Interviewer: The target is an acetyltransferase from Actinomycetes.
Target sequence: MSEVKIRPTVGVAEYPELVKIWRSSVDASHDFLSEQDRDAIESKLASDYFPAVDLWVAELDGQPIGFSGVADGNLEMLFIAAAERGTGVGSALLAHAVRELGAIAVDVNEQNQQATAFYLNRGFEVTGRSDTDEAGRPYPLLHLKISRARPRPSRRRSGGWRQQ
Starting nanobody: QVQLQESGGGVVGPGGSLRLACAFSGRISDVRVTAWFRQTPGEERDFVAAITQRGGRTSYGDFVEGRFTITRDNAKNTVNLQMNFLKPEDTADYYCAAFGSLNGFGLTVYWGQGTQVTVSS

Here is the predicted structure of the unmutated complex.
């Protein structure tokens, strides 16, 4: 049985594959999100969004199959290729983000009940709600935080991000 | 809402230095990451540098090669980009951007109006 490896992104050259993972995940799990909104977000991932987070890639047999993005204690992104759902990759990326990258909080679309259940089953609890997303779109967000605080790891460098 | 204003652009010779500042106003507690991008006419924006609001973690585009430093000044509510050893290829409009939540589909990026940097021989 091949093992999933979690590593920092190799950078800009890898971004097109991460965009594909994102789109496959969203198309499979976010039917509430309009096609226009999916296209708009997708067009900005590589140029605007990926550079702003600490990206880590789950790899199986040399192939990216999922990724996480962390910024300032927030799990900003967690996406698994649709073909790899239910295989434990999401749990591995989440555990890594919590233990190694200091993630303590995540926002999830209220309409994505499967993702909400995923976090609640893994030690997060609802701490708040917003009626819209941050862009004002009619996609309510649940705000989740981990129930058990963990010490922030100080011995590792995040991928392309460094302690200042 | 977060408003951003860049300053510090100008004209400098090769090897020179400039210090850009991005001043914040409004609801700055919602900002999680601040970044600098640059753009030349007819090209896509290039990522220059980013800094997290709380953790002091930084990231740089590969072309920076140690020449630029991004820092945060809490007293002035600014994020600064110190640019040293400037080259003609660094000539561009430089924009700061502030990111709120990046999770999923509610992502909002607030952009400044830009400041021109010209490095001429």
């Amino acid at each position: 049985m091949s093992e999933v490896k979690i590593r920092p992104t190799v950078g800009v050259a890898e971004y097109p594959e991460l965009v594909k993972i994102w789109r496959s995940s969203v198309d499979a799990s976010h039917d509430f999100l309009s096609e226009q909104d999916r296209d708009a977000i997708e067009s900005k991932l590589a140029s605007d969004y990926f550079p702003a987070v600490d990206l880590w890639v789950a790899e199986l047999d040399g192939q990216p199959i999922g990724f996480s993005g962390v910024a300032d204690g927030n799990l900003e992104m967690l996406f698994i290729a649709a073909a790899e759902r239910g295989t434990g990759v999401g749990s591995a990326l989440l555990a890594h983000a919590v233990r190694e990258l200091g993630a303590i909080a995540v926002d999830v679309n209220e309409q994505n009940q499967q993702a909400t259940a995923f976090y609640l089953n893994r030690g997060f609890e609802v701490t708040g709600r917003s009626d819209t997303d941050e862009a004002g779109r009619p996609y309510p967000l649940l705000h989740l935080k981990i129930s058990r605080a963990r010490p922030r790891p100080s011995r590792r460098r995040s991928g392309g991000w460094r302690q200042q | 809402q977060v408003q951003l204003q860049e300053s510090g652009g100008g004209v400098v010779g090769p090897g020179g230095s400039l210090r850009l500042a991005c001043a914040f106003s409004g609801r700055i507690s919602d900002v999680r990451v601040t970044a600098w991008f640059r753009q030349t006419p007819g090209e896509e924006r290039d990522f220059v540098a980013a800094i997290t609001q709380r953790g002091g973690r930084t990231s740089y585009g590969d072309f920076v090669e140690g020449r630029f430093t991004i820092t945060r000044d809490n007293a002035k509510n600014t994020v600064n980009l110190q640019m040293n050893f400037l080259k003609p290829e660094d000539t561009a409009d430089y924009y700061c951007a502030a990111f709120g939540s990046l999770n999923g589909f509610g992502l909002t990026v607030y952009w400044g109006q830009g400041t021109q940097v010209t490095v001429s021989s």
Every structure and every verdict on binding here is computed from predicted models, and nothing has been measured. Residues are numbered straight along each chain. Trial 1 joins L102V and N103D. I need a binder at least as good as the working design, which is the starting one. Does this variant clear that bar?

Designer: No, it is predicted to fall far short, so the working design stays as it is. Both residues sit in CDR3. L102 packs on the target's A52, V53 and E76, and the backbones of L102 and N103 both hydrogen-bond to E76. With the two mutations, the model finds no placement it trusts. D103 may suffer from bringing a negative charge close to E76, but the trial can't separate the two changes.

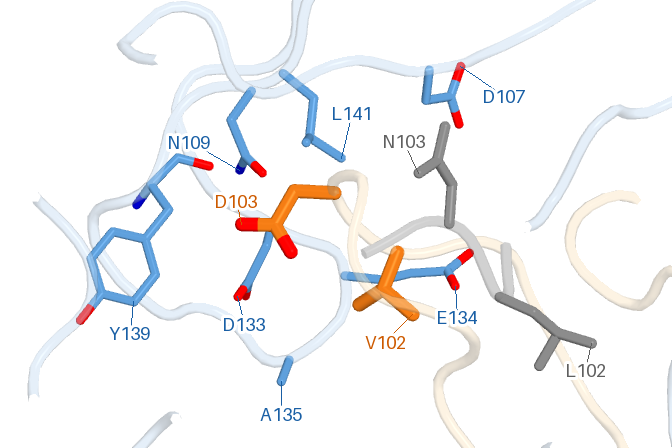
N103D and L102V, with the variant laid onto the earlier design's pose: old side chains gray, new ones orange, and target residues including D107, E134 and Y139 blue. Each close-up shows one of several predicted models, with close polar atoms joined by dashes; the text counts only contacts that most of the models share.

Interviewer: Trial 2 turns to CDR1, with D30L and R32Y. Would ordering this pair give me a better binder than I have now?

Designer: No, a much worse binder is predicted, and neither mutation is kept. D30 has no steady contact with the target. R32 packs on the target's N74 and forms salt bridges with E76 and D107. The variant has no reliable pose to compare. Tyrosine carries no positive charge to pair with those two acids, which is a likely reason, though D30L came along with it.

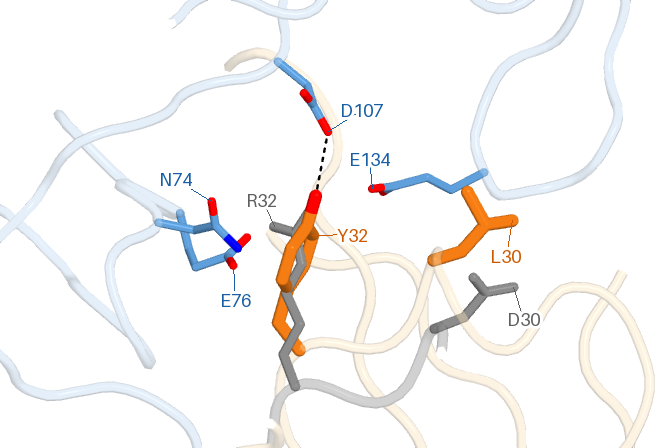
R32Y and D30L, with the target's N74, E76, D107 and E134.

Interviewer: Trial 3 puts two threonines into CDR3, G104T and V109T. With respect to the target, is this variant predicted to be an improvement on the working design?

Designer: No, the two are predicted to be roughly equal, and the working design is unchanged. G104 makes only slight contact, whereas T104 packs on the target's D107 and L141 and hydrogen-bonds to E134. V109 packs on Y49, and T109 mostly loses that contact. In CDR2, A50 also lets go of W161. The gains and losses may simply offset each other.

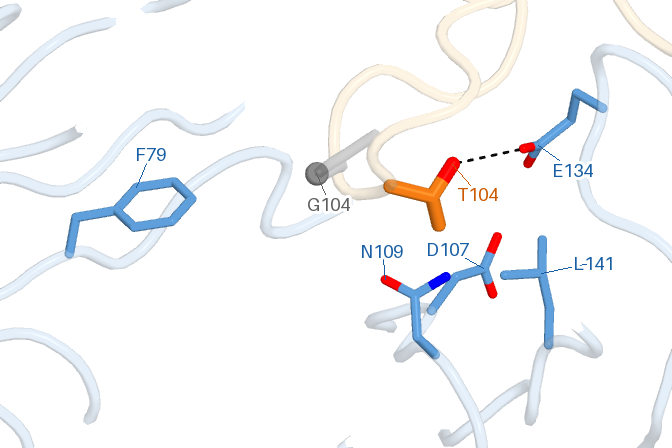
G104T, with the target's F79, D107, N109, E134 and L141.

Interviewer: Trial 4 is a single mutation, R32Q. Does it at least match the working design?

Designer: No, it is predicted to fall far short, and R32 stays. This time nothing else changes. Arginine's salt bridges to the target's E76 and D107 need a positive charge, and glutamine is polar but neutral. That loss is the probable cause, although the variant has no dependable pose in which to check it.

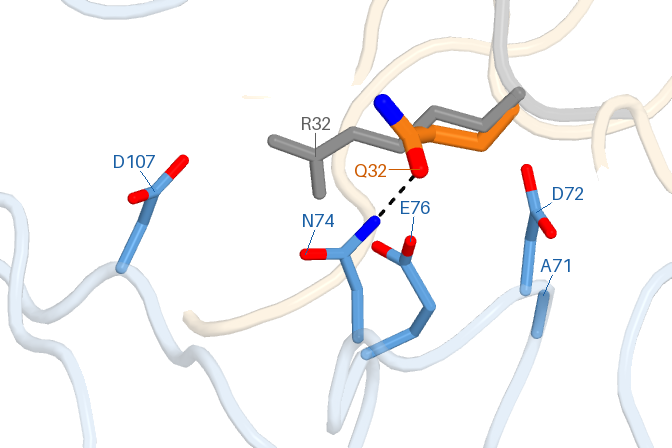
R32Q, with the target's D72, N74, E76 and D107 among the residues drawn.

Interviewer: Trial 5 moves to CDR2, with R57W alone. Would ordering it give me a better binder?

Designer: Yes, a better binder is predicted, and R57W joins the working design. R57 packs on the target's R162 and Q163, while W57 packs on A52, V53 and D54. T52 gains a hydrogen bond to D72, though A50 and T52 both leave W161. I infer that a large aromatic surface serves better here than a positive charge next to the target's own arginine.

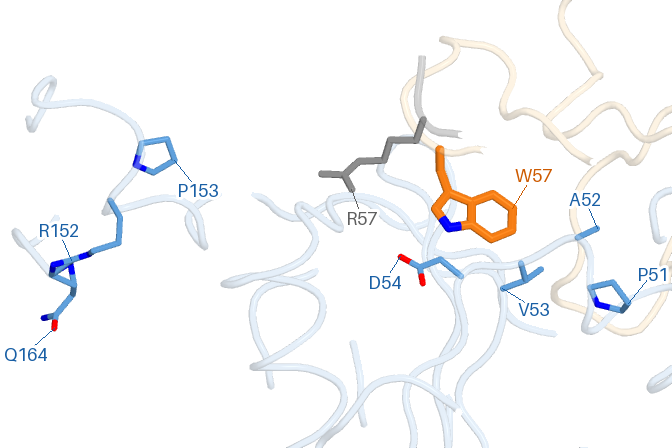
R57W, with the target's A52, V53, D54, P153 and Q164 among the residues drawn.

Interviewer: Trial 6 is S59T, also in CDR2. Is it predicted to be an improvement on the working design?

Designer: No, it is predicted to be a step backward, and S59 stays. Serine and threonine alike make only slight contact with the target's P51. Elsewhere, R54 gains a salt bridge with D72, while T108 loses its side-chain hydrogen bond to the backbone of E134. These contacts don't clearly explain the drop.

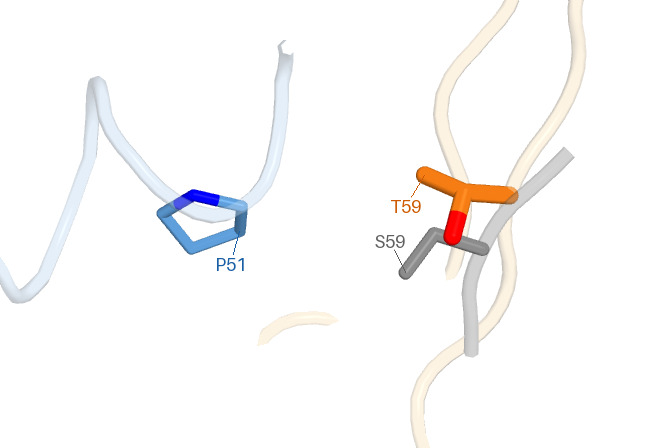
S59T, with the target's P51.

Interviewer: Trial 7 tries S59L at the same position. Does it clear the bar?

Designer: No, the prediction puts it far below the working design, which still carries S59. The serine was hardly touching P51, so there is little contact to lose, and the leucine variant gives no pose worth reading. Threonine and leucine are both larger than serine, so limited room is a reasonable guess.

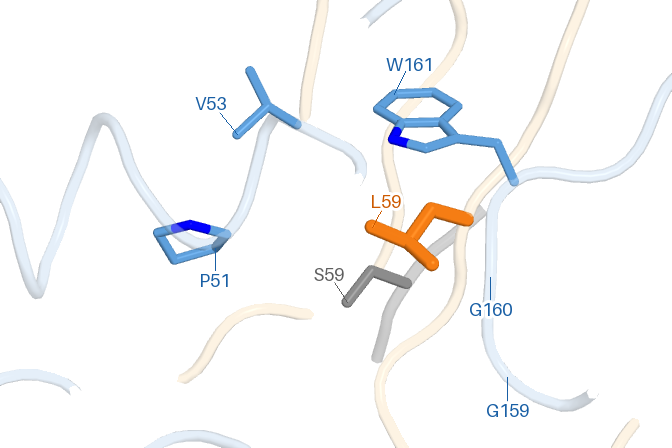
S59L, with the target's P51, V53, G159, G160 and W161.

Interviewer: Trial 8 is Q53S, still in CDR2. Would it give me a better binder than I have now?

Designer: No, a worse binder is predicted, and Q53 is kept. The backbone of Q53 hydrogen-bonds to the target's D72; S53 only grazes that residue. The lost bond may account for the drop. Since it came from the backbone, the smaller side chain could matter only indirectly, perhaps by letting the loop shift.

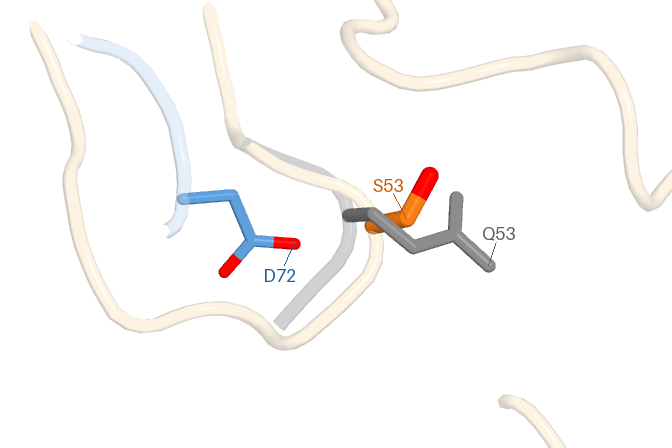
Q53S, with the target's D72.

Interviewer: Trial 9 pairs T58D in CDR2 with F105A in CDR3. Is that predicted to be an improvement?

Designer: Yes, an improvement is predicted, and both mutations are carried forward. Position 58 has no steady target contact before or after. F105 packs on a broad group of target residues, including W22, H30, L33, I41 and F79. A105 keeps L33, adds Y139, and its backbone bonds to N109 instead of R137. Fewer contacts accompany a better prediction, so the contacts don't explain it, and the credit can't be divided.

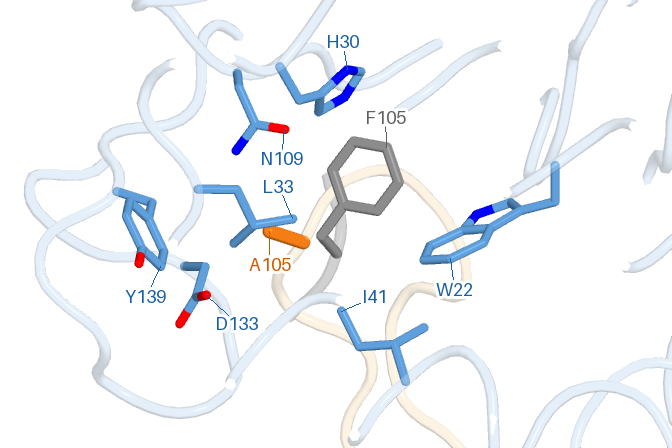
F105A, with the target's W22, L33, I41, N109 and Y139 among the residues drawn.

Interviewer: Trial 10 revisits two changed positions, with W57K and A105G. Does the variant at least match the working design?

Designer: No, it is predicted to fall short, so W57 and A105 remain. W57 packs on the target's A52, V53 and D54; K57 shifts to R162 and Q163, as the original arginine did. G105 loses the packing on L33 and Y139. Lysine brings a positive charge near R162 and no aromatic surface, a plausible handicap, but A105G may share the blame.

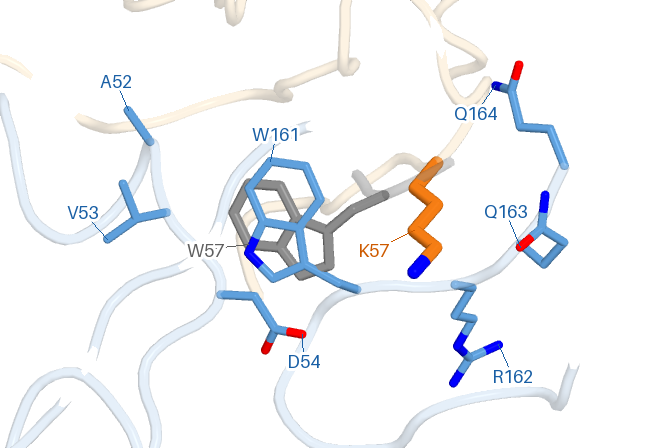
W57K, with the target's A52, V53, D54, R162 and Q163 among the residues drawn.

Interviewer: Trial 11 combines R32P in CDR1 with Y110S in CDR3. Would I get a better binder?

Designer: No, a much worse one is predicted, and neither mutation is kept. P32 still packs on the target's E76, but the salt bridges to E76 and D107 are gone. Y110 only brushed E134, and S110 has no steady contact. N103 and T108 also lose side-chain hydrogen bonds to the target's backbone. The missing charge at position 32 is the likelier problem, since R32Q fails alone.

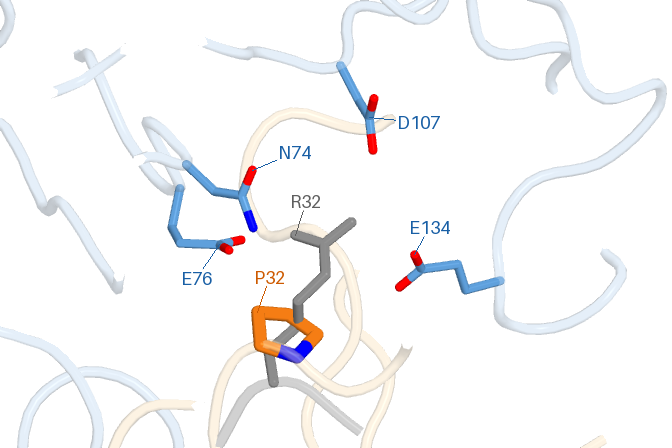
R32P, with the target's N74, E76, D107 and E134.

Interviewer: Trial 12 stays in CDR3 with T108V and Y110D. Is it predicted to be an improvement on the working design?

Designer: No, a large step backward is predicted, and the working design holds. T108 packs on the target's E134, and its side chain hydrogen-bonds to the backbone of A135. V108 moves to Y49 instead. Valine's side chain can't form hydrogen bonds, which may hurt. Y110D also puts a negative charge where tyrosine lightly touched E134, so the cause stays shared.

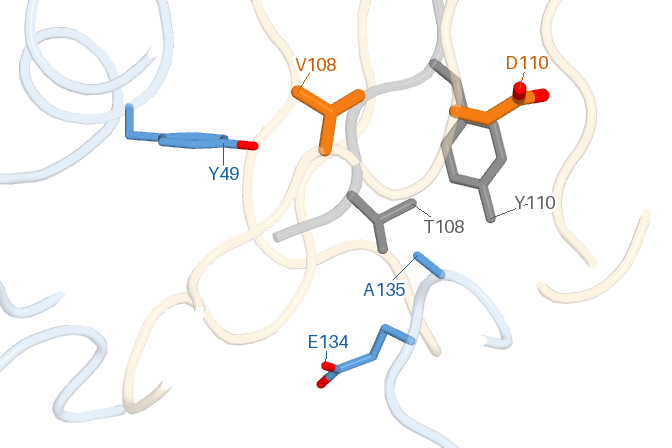
T108V and Y110D, with the target's Y49, E134 and A135.

Interviewer: Trial 13 joins G55L in CDR2 with L107I in CDR3. Does this variant clear the bar?

Designer: Yes, and it is predicted to surpass the working design by a large margin, so both mutations are carried forward. G55 scarcely met the target's D72; L55 packs on it and adds a backbone hydrogen bond. Position 107 packs on I41 and Y49 either way. A50 and T52 now pack on W161, and G56 bonds to Q164. I suspect the wider CDR2 contact helps, but the trial doesn't isolate either mutation.

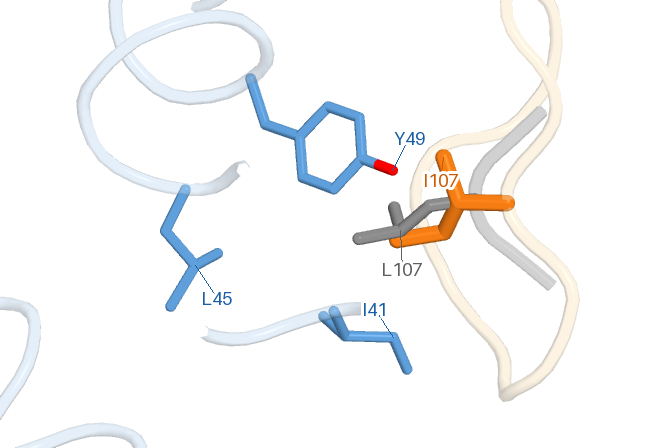
L107I, with the target's I41, L45 and Y49.

Interviewer: Trial 14 repeats S59L on this new working design. Would it make a better binder now?

Designer: No, a much worse binder is predicted again, and S59 stays. Here the serine has more to lose: its side chain hydrogen-bonds to the backbone of the target's G160, and it packs on W161. Leucine is bulkier and can't make that bond. No trustworthy pose emerges for the variant.

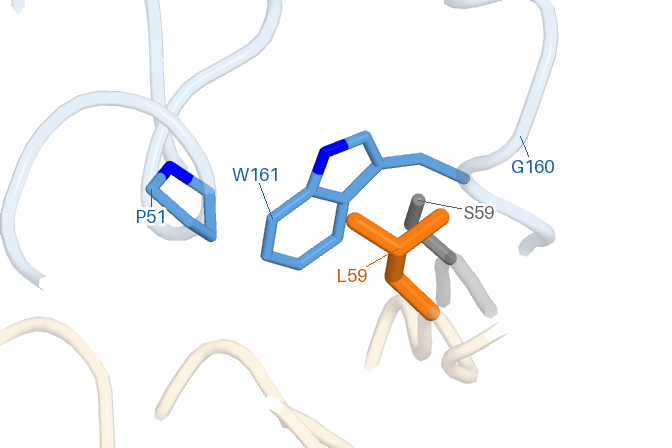
S59L, with the target's P51, G160 and W161.

Interviewer: Trial 15 combines W57V with I107L, which restores the original leucine. Is it predicted to be an improvement?

Designer: No, it is predicted to be a large step backward, and W57 and I107 remain. In this working design W57 spreads across the target's R156, R157, S158, W161, R162 and Q163. V57 reaches only W161 and R162, as expected of a much smaller side chain. Position 107 keeps the same contacts, but I107L could still contribute.

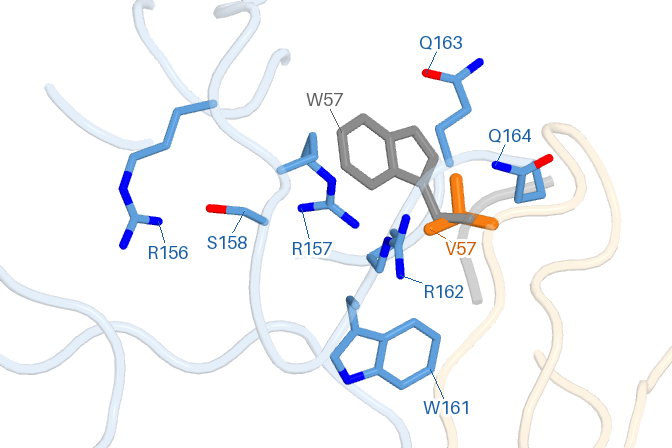
W57V, with the target's R156, R157, W161, R162 and Q163 among the residues drawn.

Interviewer: Trial 16 adds bulk to CDR3 with S101Y and G106W. Does it match the working design or beat it?

Designer: No, the prediction has it falling far short, and both mutations are dropped. Y101 packs on the target's D107, E134 and L141 but loses the serine's hydrogen bond to D107. W106 packs on F32, L33, N109 and Y139. Meanwhile W57 leaves R156 and S158, and L102 leaves Y49. The added bulk may disturb better contacts elsewhere, with no way to say which mutation does more harm.

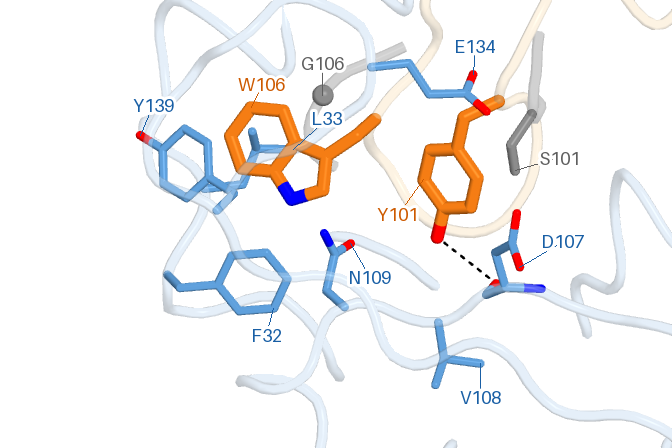
G106W and S101Y, with the old binder laid onto the new pose and the target's L33, D107, N109, E134 and Y139 among the residues drawn.

Interviewer: Trial 17 pairs S59D with L102I. Would ordering it give me a better binder?

Designer: No, a much worse binder is predicted, and the working design stands. S59 has its G160 and W161 contacts, while L102 packs on the target's Y49, E76 and M77 and bonds to E76 through its backbone. The variant settles into no credible pose. Aspartate is another residue larger than serine, which fits the earlier failures at 59, but L102I is not cleared.

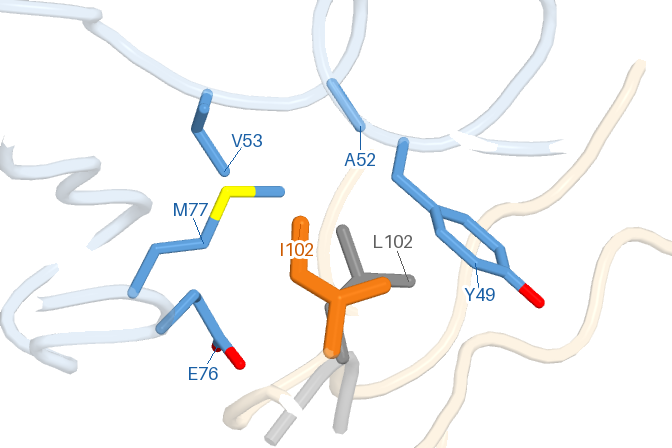
L102I, with the target's Y49, A52, V53, E76 and M77.

Interviewer: Trial 18 sets R32P beside G100L. Is this variant predicted to be an improvement?

Designer: No, a large step backward is predicted, and neither mutation is kept. P32 barely reaches the target's D72 and N74, and the salt bridges to E76 and D107 vanish. L100 gains packing on E134, but W57 loses R156 and R157, and S101 loses its bond to D107. Losing the arginine's charge again looks the likelier cause, though G100L is untested alone.

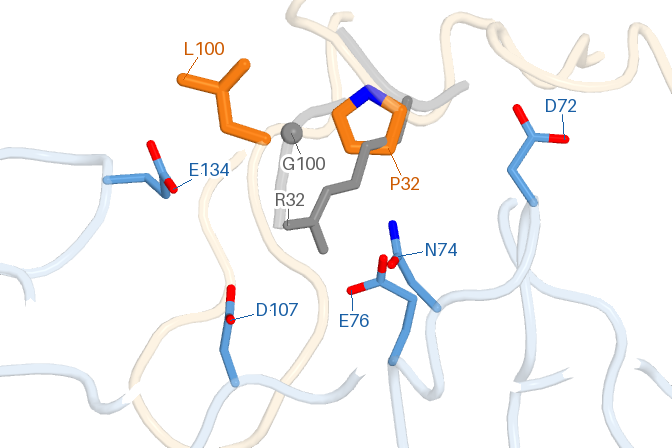
R32P and G100L, with the target's D72, N74, E76, D107 and E134.

Interviewer: Which design is the overall best?

Designer: The one from trial 13, carrying G55L, R57W, T58D, F105A and L107I. It is predicted to be far better than the start.
Final design: QVQLQESGGGVVGPGGSLRLACAFSGRISDVRVTAWFRQTPGEERDFVAAITQRLGWDSYGDFVEGRFTITRDNAKNTVNLQMNFLKPEDTADYYCAAFGSLNGAGITVYWGQGTQVTVSS

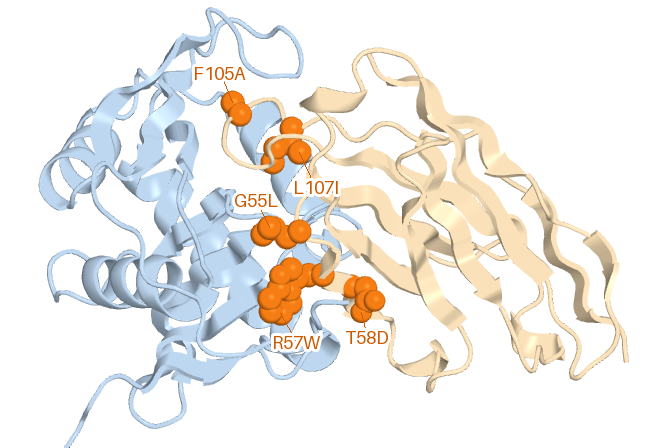
The whole final complex, target pale blue and binder pale orange, with the side chains that differ from the start as orange spheres.

Interviewer: What does this target want from a binder?

Designer: The predictions favor a positive charge at binder position 32, facing the target's E76 and D107. Every replacement tried there does far worse, including glutamine alone. At 57 they favor a broad aromatic side chain: tryptophan beats arginine by itself, and the variants with lysine or valine lose ground, though each had a companion mutation. At 59 they favor small, polar serine. Threonine and leucine each fail alone, so larger side chains are best avoided. Q53 is also worth keeping beside D72.

Other lessons are less certain. L55 and I107 arrived together, as did D58 and A105, so each pair is supported only as a pair. Leucine at 102 and threonine at 108 look worth keeping, but their replacements were never tried alone. The predictions also give reason for caution about extra bulk at 101 and 106, and about acids at 103 and 110, near the target's own acidic residues. More contacts did not always mean a better prediction.